Researcher: The target is an Hpt domain protein from Lysobacter.

Target sequence: MTIHFPELAKLLENDQNKLQRVVWEFYRSSIKDLRRLEQAAAANEWQSVQRLAQRIQIGCLQLGEHDAANAAAGLAHSSAEFFADAYRQSLPQIVQTLDRAEEFVARGIAERNLPPDSAGVDITRH

Starting binder: MKKRLSPKGRKERKERKEERLQAILQILMPVFKPILKFIIDVIANGLDNGADDDEIEEYLEIIFDTLVLFFLIVYLLFDDDDDDDDDD

In silico complex, binder last:
């Protein structure tokens, strides 16, 4: 999997440092939101569940992850009665996006600790 | 003999900047309205339910975190190392 976030990469002109910063912030905030969403559901705080699912949807949209965004939207419309089914149906797409984000961030950290033989020397100048 | 950017090189740079602007608009415009709707909904919900101090702090945190990612992307879109040496 060489291109994790193709729409975001196009937007940021394949700048790996910029991609790493955005994907890291997306991952950090979305993992936090998902954990809080599960806690809110266990506490029957359904407005909080809705808000947290909407935040995950917005983050996915910003990365161009449309399938995960649609899954989060479906979760945002769930009620107490249907949450278990909605969660089971929606979670795989959300987790898939978060796993790609985690892998991408982890790869970027490892590459920063290696000799820069992959430093993409671009056409700077002249 | 070789000079800096020729007129053709300047045209290609302008086309690249225009393409980048178009990509920015394609991605950010569809996201901007959902972000505004989310913020408005959180504020309206807080006003309707008479949120206490803890709930207000939670709402503000959620709004701030949503804006952080958005503004990070916007910042990085316009954070070029340099715009280019047009005359060099």
């Amino acid at each position: 999997m060489t291109i994790h976030f193709p729409e975001l990469a196009k937007l940021l002109e394949n700048d790996q440092n910029k991609l790493q910063r955005v994907v890291w912030e997306f991952y950090r905030s979305s993992i936090k939101d998902l954990r809080r969403l599960e806690q809110a559901a266990a506490a029957n705080e359904w407005q909080s569940v809705q808000r947290l699912a909407q935040r995950i949807q917005i983050g996915c949209l910003q990365l161009g992850e449309h399938d995960a965004a649609n899954a989060a939207a479906g979760l945002a419309h769930s009620s107490a009665e249907f949450f278990a089914d909605a969660y089971r149906q929606s979670l795989p797409q959300i987790v898939q996006t978060l796993d790609r984000a985690e892998e991408f961030v982890a790869r970027g950290i490892a590459e920063r600790n290696l000799p820069p033989d992959s430093a993409g020397v671009d056409i700077t100048r002249h | 003999m070789k000079k800096r950017l020729s007129p053709k090189g300047r045209k290609e740079r302008k086309e690249r900047k225009e393409e980048r602007l178009q990509a920015i608009l394609q991605i950010l415009m569809p996201v901007f309205k959902p972000i505004l709707k989310f913020i408005i909904d959180v504020i309206a919900n807080g006003l309707d339910n008479g949120a206490d101090d803890d709930e207000i702090e939670e709402y503000l945190e959620i709004i701030f975190d949503t804006l952080v990612l958005f503004f990070l992307i916007v910042y990085l879109l316009f954070d070029d190392d340099d715009d280019d040496d047009d005359d060099d």

Modeller: Every structure and every shift in binding here is computed, not measured.

Researcher: Take I27M, in the binder's first helix. Ile27 rests against the target's Glu7 and Leu11. What does methionine do?

Modeller: It makes no real difference to the prediction, so the starting design remains the incumbent. Met27 keeps Leu11 and loses Glu7, suggesting that either hydrophobic side chain serves here.

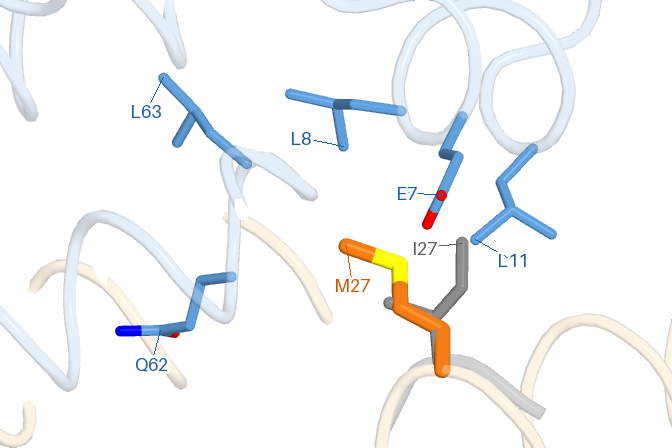
I27M near the target's Glu7 and Leu11, with the old side chain gray, the new one orange and target residues blue. Dashes in these pictures mark polar contacts in a single prediction; the text follows the consensus of the predictions, so the two can differ.

Researcher: And N49D+L76N? Asn49 hydrogen-bonds to the target's Gln47. Leu76, in the second helix, lies against its Lys18 and Arg21 and makes a backbone hydrogen bond to Lys18.

Modeller: This mutant is far less likely to bind, by the model, and has no reliable placement on the target. Losing leucine's nonpolar surface could be responsible, but so could the new charge at 49.

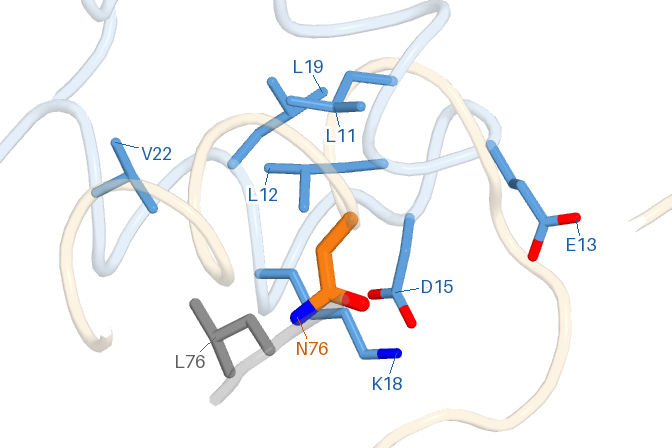
L76N overlaid on the incumbent's pose, near the target's Lys18 and Val22.

Researcher: What about D52S+L72F? Asp52 sits in a binder loop without lasting target contact, while Leu72 touches the target's Arg21, Val22 and Glu25.

Modeller: The pair comes out far behind in the prediction. The complex is too uncertain to read contacts from, and I can't separate the two mutations.

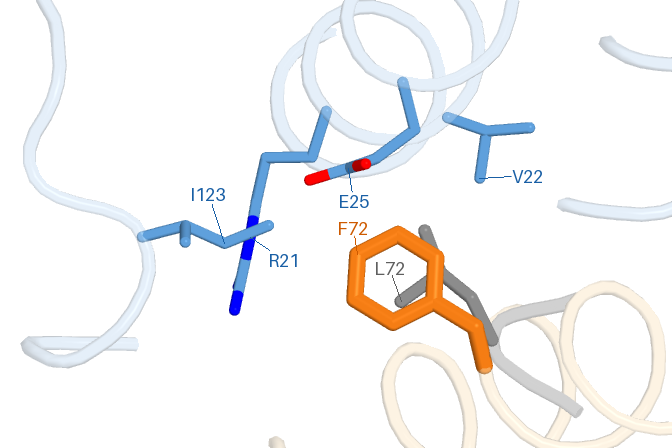
L72F beside the target's Arg21, Val22 and Glu25.

Researcher: Y59N replaces a second-helix tyrosine that leans on the target's Arg51. How does it fare?

Modeller: It is expected to help, and becomes the incumbent. Asn59 still touches Arg51 and adds a hydrogen bond to it, while the binder's Glu55 gains a salt bridge to the same arginine. A small polar side chain may leave Arg51 better placed to meet oxygen partners.

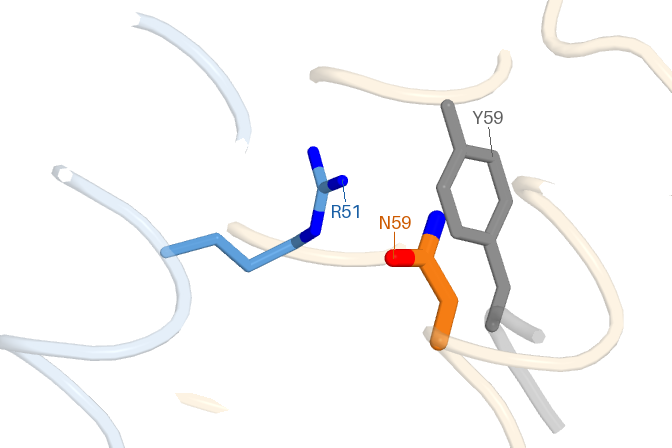
Y59N next to the target's Arg51.

Researcher: Next is E61R+L69F. Glu61 forms salt bridges with the target's Lys32 and Arg36, and Leu69 nestles against its Glu25, Phe26, Gln62 and Leu63.

Modeller: That makes a poorer predicted binder. Arg61 finds no lasting partner, while Phe69 trades Leu63 for Val22. I suspect the charge reversal, which puts a positive group beside two others, though the mutations aren't separated.

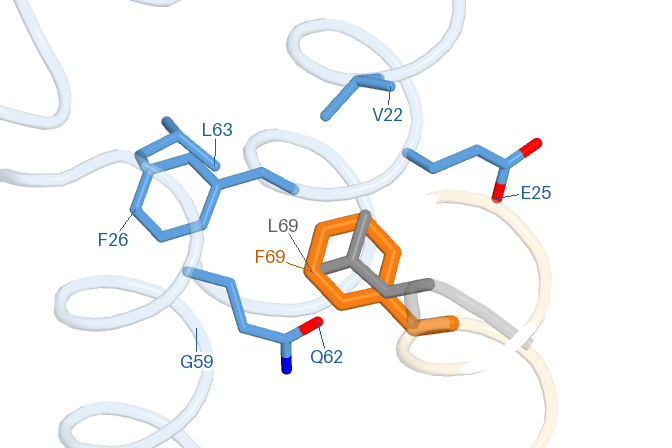
L69F among the target's Val22, Glu25, Phe26, Gln62 and Leu63.

Researcher: What happens with I27K+L69K? Ile27 now touches only the target's Leu11, and Leu69 has the same four neighbours.

Modeller: The lysines are expected to hurt. Lys27 keeps Leu11, but Lys69 leaves its patch, hydrogen-bonds to the target's Ser29 and approaches the like charge of its Arg55. Position 69 probably needs a nonpolar side chain.

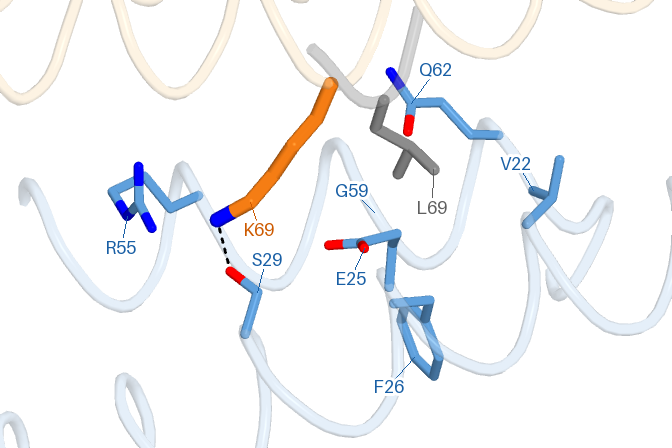
L69K near the target's Phe26, Ser29 and Arg55.

Researcher: And R20L? Arg20, in the first helix, only grazes the target's Glu13 in the incumbent.

Modeller: It comes out behind in the prediction. Leu20 merely brushes the target's Leu11 and Glu13, and two contacts with its Arg51 vanish elsewhere. A positive charge may suit the neighbourhood of Glu13, but such light contact explains little.

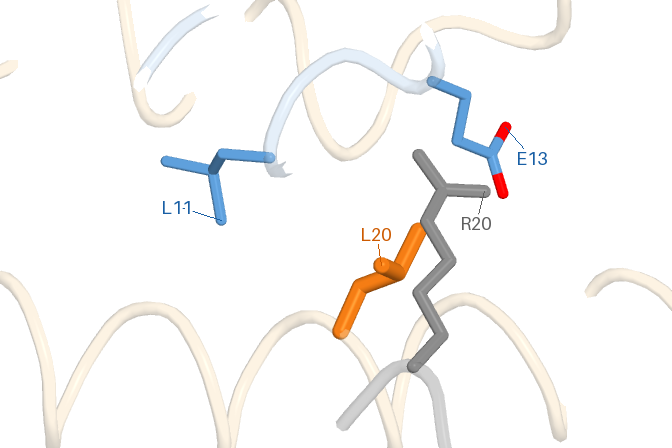
R20L beside the target's Leu11 and Glu13.

Researcher: I35M+I73A changes both helices. Ile35 meets the target's Ile58 and Gln62, and Ile73 meets its Val22 and Gln62.

Modeller: By the model, the mutant is less likely to bind. Met35 retains only Ile58, and Ala73 scarcely reaches Val22. Both let go of Gln62, so thinner packing is a plausible cause, with neither mutation singled out.

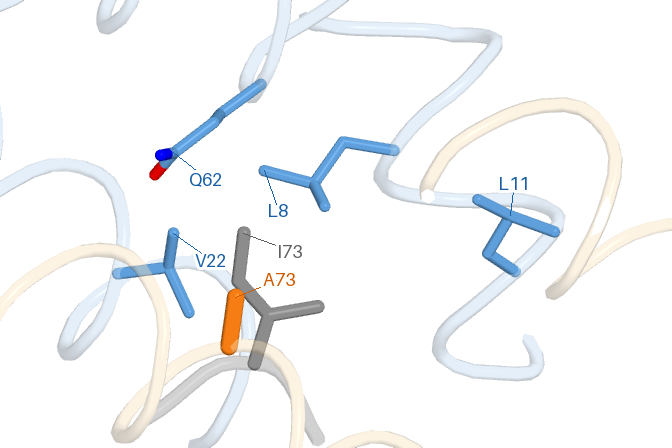
I73A facing the target's Val22 and Gln62.

Researcher: How about I27E+P34F? Ile27 rests on the target's Leu11, and Pro34, within the first helix, skims its Ile58 and Leu61.

Modeller: This is a better predicted binder, and takes over as incumbent. Glu27 has no lasting contact, whereas Phe34 covers the target's Gln57, Ile58 and Leu61. The ring buries more nonpolar surface, and removing proline may steady the helix. That points toward P34F without isolating it.

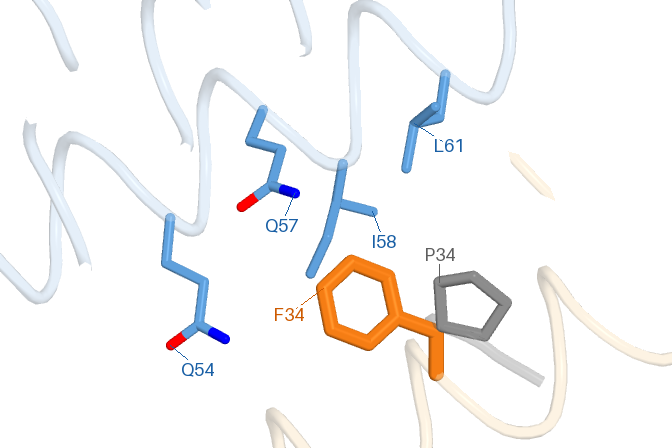
P34F alongside the target's Gln57, Ile58 and Leu61.

Researcher: Then F38V+E55I. Phe38, a helical turn further on, lies across the target's Gln54, Arg55 and Ile58. The binder's Glu55 pairs with the target's Arg51.

Modeller: Together they are expected to hurt badly. Val38 no longer reaches Arg55, and Ile55 loses the salt bridge with nothing in its place. The smaller contact surface and the missing charge could both contribute.

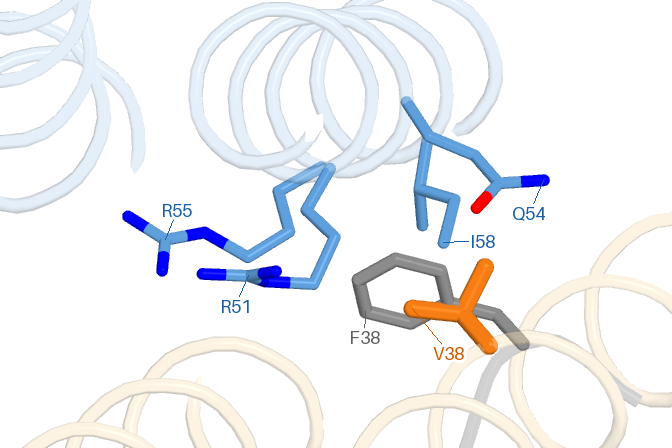
F38V near the target's Gln54, Arg55 and Ile58.

Researcher: What of N59D+E61K? Asn59 hydrogen-bonds to the target's Arg51, and Glu61 still pairs with its Lys32 and Arg36.

Modeller: The prediction puts it far behind. Asp59 does form a salt bridge with Arg51, but the binder's Glu55 loses its own, and Lys61 holds on to nothing. Reversing the charge at 61 again looks costly, although Asp59 may share the blame.

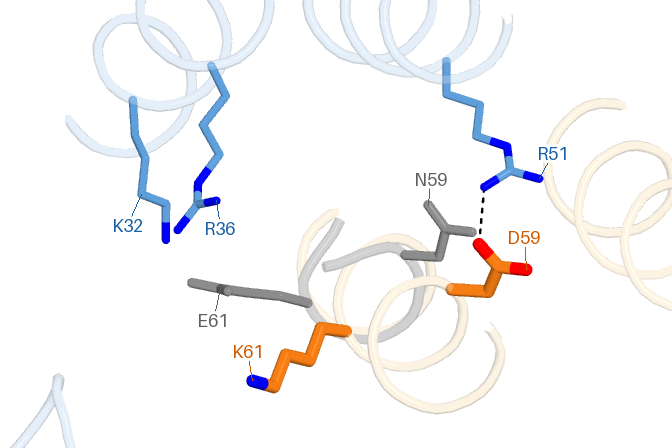
N59D+E61K with the target's Lys32, Arg36 and Arg51.

Researcher: F38Y+E61I revisits Phe38, on the target's Gln54, Arg55 and Ile58, and Glu61, with its two salt bridges. What results?

Modeller: A much poorer predicted binder. Tyr38 keeps those neighbours, adds the target's Arg51 and hydrogen-bonds to its backbone, while Ile61 has no partner. Every replacement of Glu61 has accompanied a setback, which suggests that its acid matters, though a cost from tyrosine remains possible.

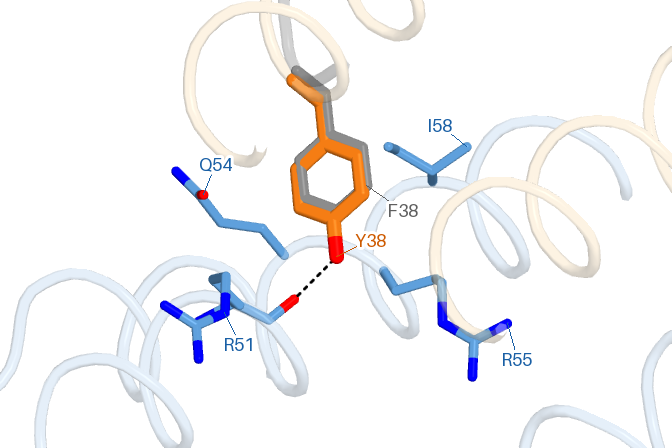
F38Y against the target's Arg51, Gln54, Arg55 and Ile58.

Researcher: And L72F+D82M? Leu72 currently touches the target's Val22 and Glu25. Asp82, in the binder's acidic tail, sits near the like charge of the target's Glu13.

Modeller: The model rates this mutant less likely to bind. Phe72 adds the target's Arg21, and Met82 makes no lasting contact. Neither looks harmful locally, though some first-helix contacts disappear, so the cause is unclear.

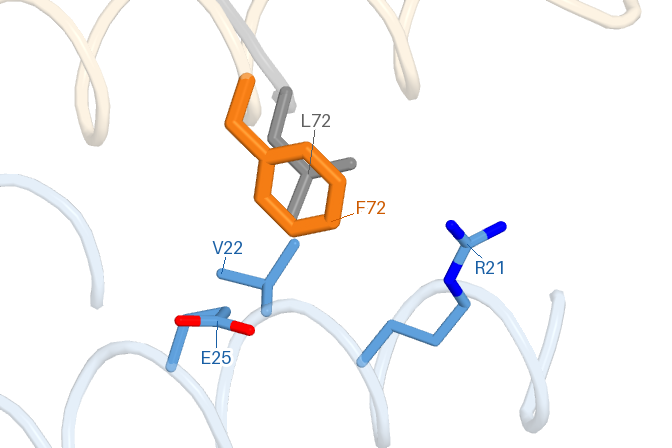
L72F with the target's Arg21, Val22 and Glu25.

Researcher: Consider I62D+L69F. Ile62, in the second helix, lies against the target's Arg51 and Arg55, and Leu69 against its Glu25, Phe26, Gln62 and Leu63.

Modeller: It comes out ahead in the prediction and is the new incumbent. Asp62 keeps both arginine contacts, forms salt bridges with the target's Arg36 and Arg51, and makes a backbone hydrogen bond with Arg55. That probably outweighs repulsion from the target's nearby Asp33. Phe69 again swaps Leu63 for Val22. Its presence here strengthens the suspicion against E61R earlier, but its own contribution is unknown.

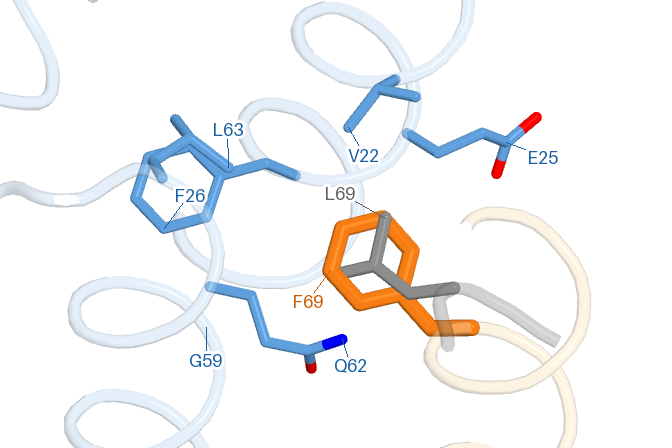
L69F surrounded by the target's Val22, Glu25, Phe26, Gln62 and Leu63.

Researcher: Does M1P matter? Met1, at the binder's tip, has no lasting contact with the target.

Modeller: Predicted binding is essentially unchanged, and the incumbent stays. Pro1 makes no lasting contact either, as one might expect so far from the interface.

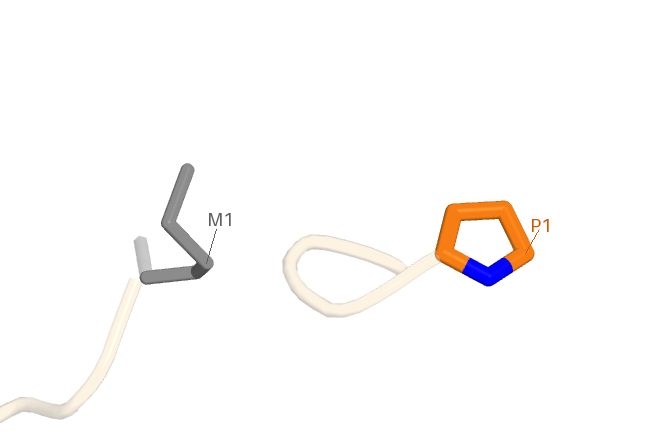
M1P, with the old binder overlaid on the new pose and no target residue close enough to draw.

Researcher: What about E27D+T66S? Glu27 now rests on the target's Leu11, near its Glu7. Thr66 hydrogen-bonds to the target's Arg55 and touches its Ile58.

Modeller: They are expected to hurt considerably. Asp27 falls short of Leu11, and Ser66 keeps the hydrogen bond but loses Ile58. Each side chain is one carbon smaller, so lost packing may contribute. Aspartate is also less favourable in a helix than glutamate.

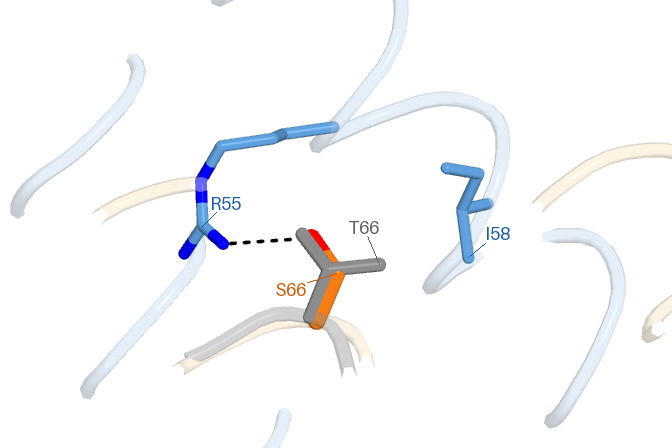
T66S beside the target's Arg55 and Ile58.

Researcher: I73V trims the isoleucine that touches the target's Val22 and Gln62. How does that go?

Modeller: It comes out about level in the prediction and isn't carried forward. Val73 keeps Val22, while the binder's Phe70 picks up Gln62, perhaps compensating. Valine preserves more bulk than the alanine tried with I35M.

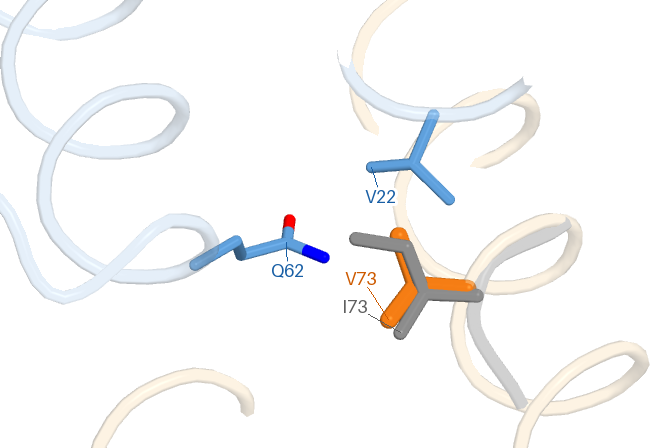
I73V near the target's Val22 and Gln62.

Researcher: And L72F alone? In this incumbent, Leu72 contacts the target's Arg21 and Glu25.

Modeller: It is neither more nor less likely to bind, by the model, so leucine stays. Phe72 exchanges Glu25 for the target's Val22. That casts suspicion on D52S and D82M in the earlier pairs, although those mutants had different backgrounds.

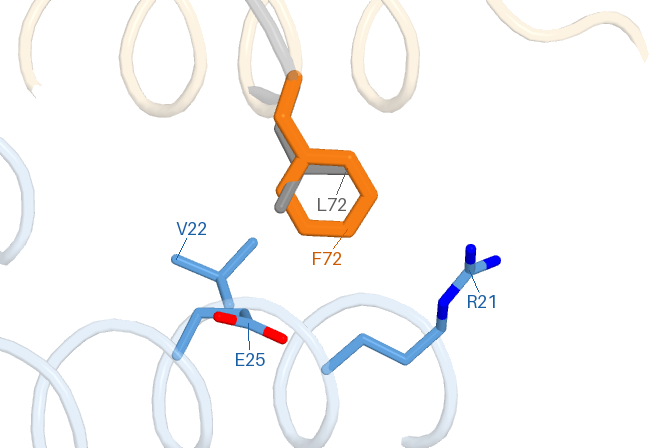
L72F amid the target's Arg21, Val22 and Glu25.

Researcher: What does V74S do? Val74 is in the second helix, with no lasting target contact.

Modeller: It gives a far poorer predicted binder, with no dependable position on the target. Interface contacts don't explain this. Valine may support the binder's own fold in a way that polar serine cannot.

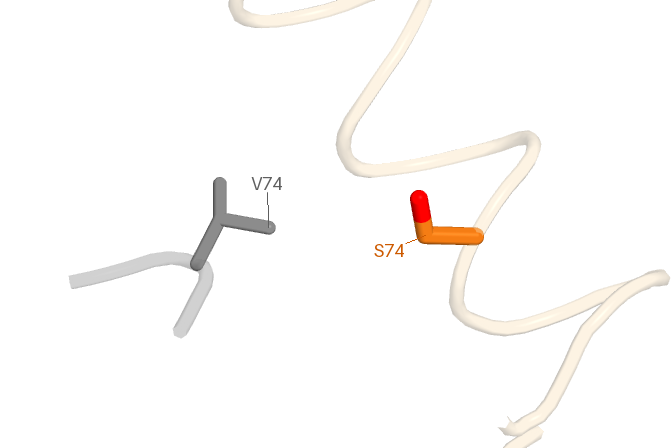
V74S overlaid on the incumbent's pose, with no target residue close enough to draw.

Researcher: Which design is best overall?

Modeller: The one carrying I27E+P34F+Y59N+I62D+L69F. It comes out far ahead of the start in the prediction, with a confidently modelled interface.

Final binder: MKKRLSPKGRKERKERKEERLQAILQELMPVFKFILKFIIDVIANGLDNGADDDEIEENLEDIFDTLVFFFLIVYLLFDDDDDDDDDD

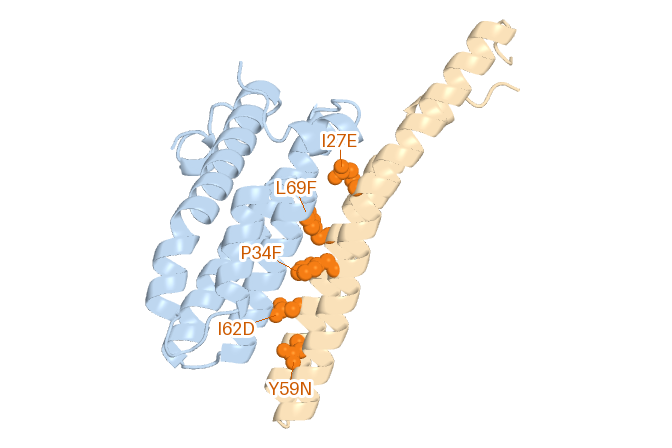
The final complex, with the target pale blue, the binder pale orange and side chains that differ from the start as orange spheres.

Researcher: So what does this target want from a binder?

Modeller: The predictions favor acidic and polar side chains facing the target's Arg36, Arg51 and Arg55. The binder's Glu58 and Asp62 supply salt bridges, and Asn59 and Thr66 supply hydrogen bonds.

They also favor substantial nonpolar side chains on two patches. The binder's Phe34, Ile35 and Phe38 gather around the target's Ile58. Its Phe69, Leu72, Ile73, Leu76 and Leu77 cover the surface running from the target's Phe26 and Val22 to Lys18 and Leu11. Phenylalanine at 72 or valine at 73 is tolerated.

On the evidence of paired mutations, avoid lysine at 69, sharply shrinking 38, 73 or 76, shortening 27 and 66 together, and removing the acid at 61, even though Glu61 isn't among the final contacts. Single mutations argue for keeping Arg20, which ends up paired with the target's Glu13, and Val74, which seems to matter without touching the target.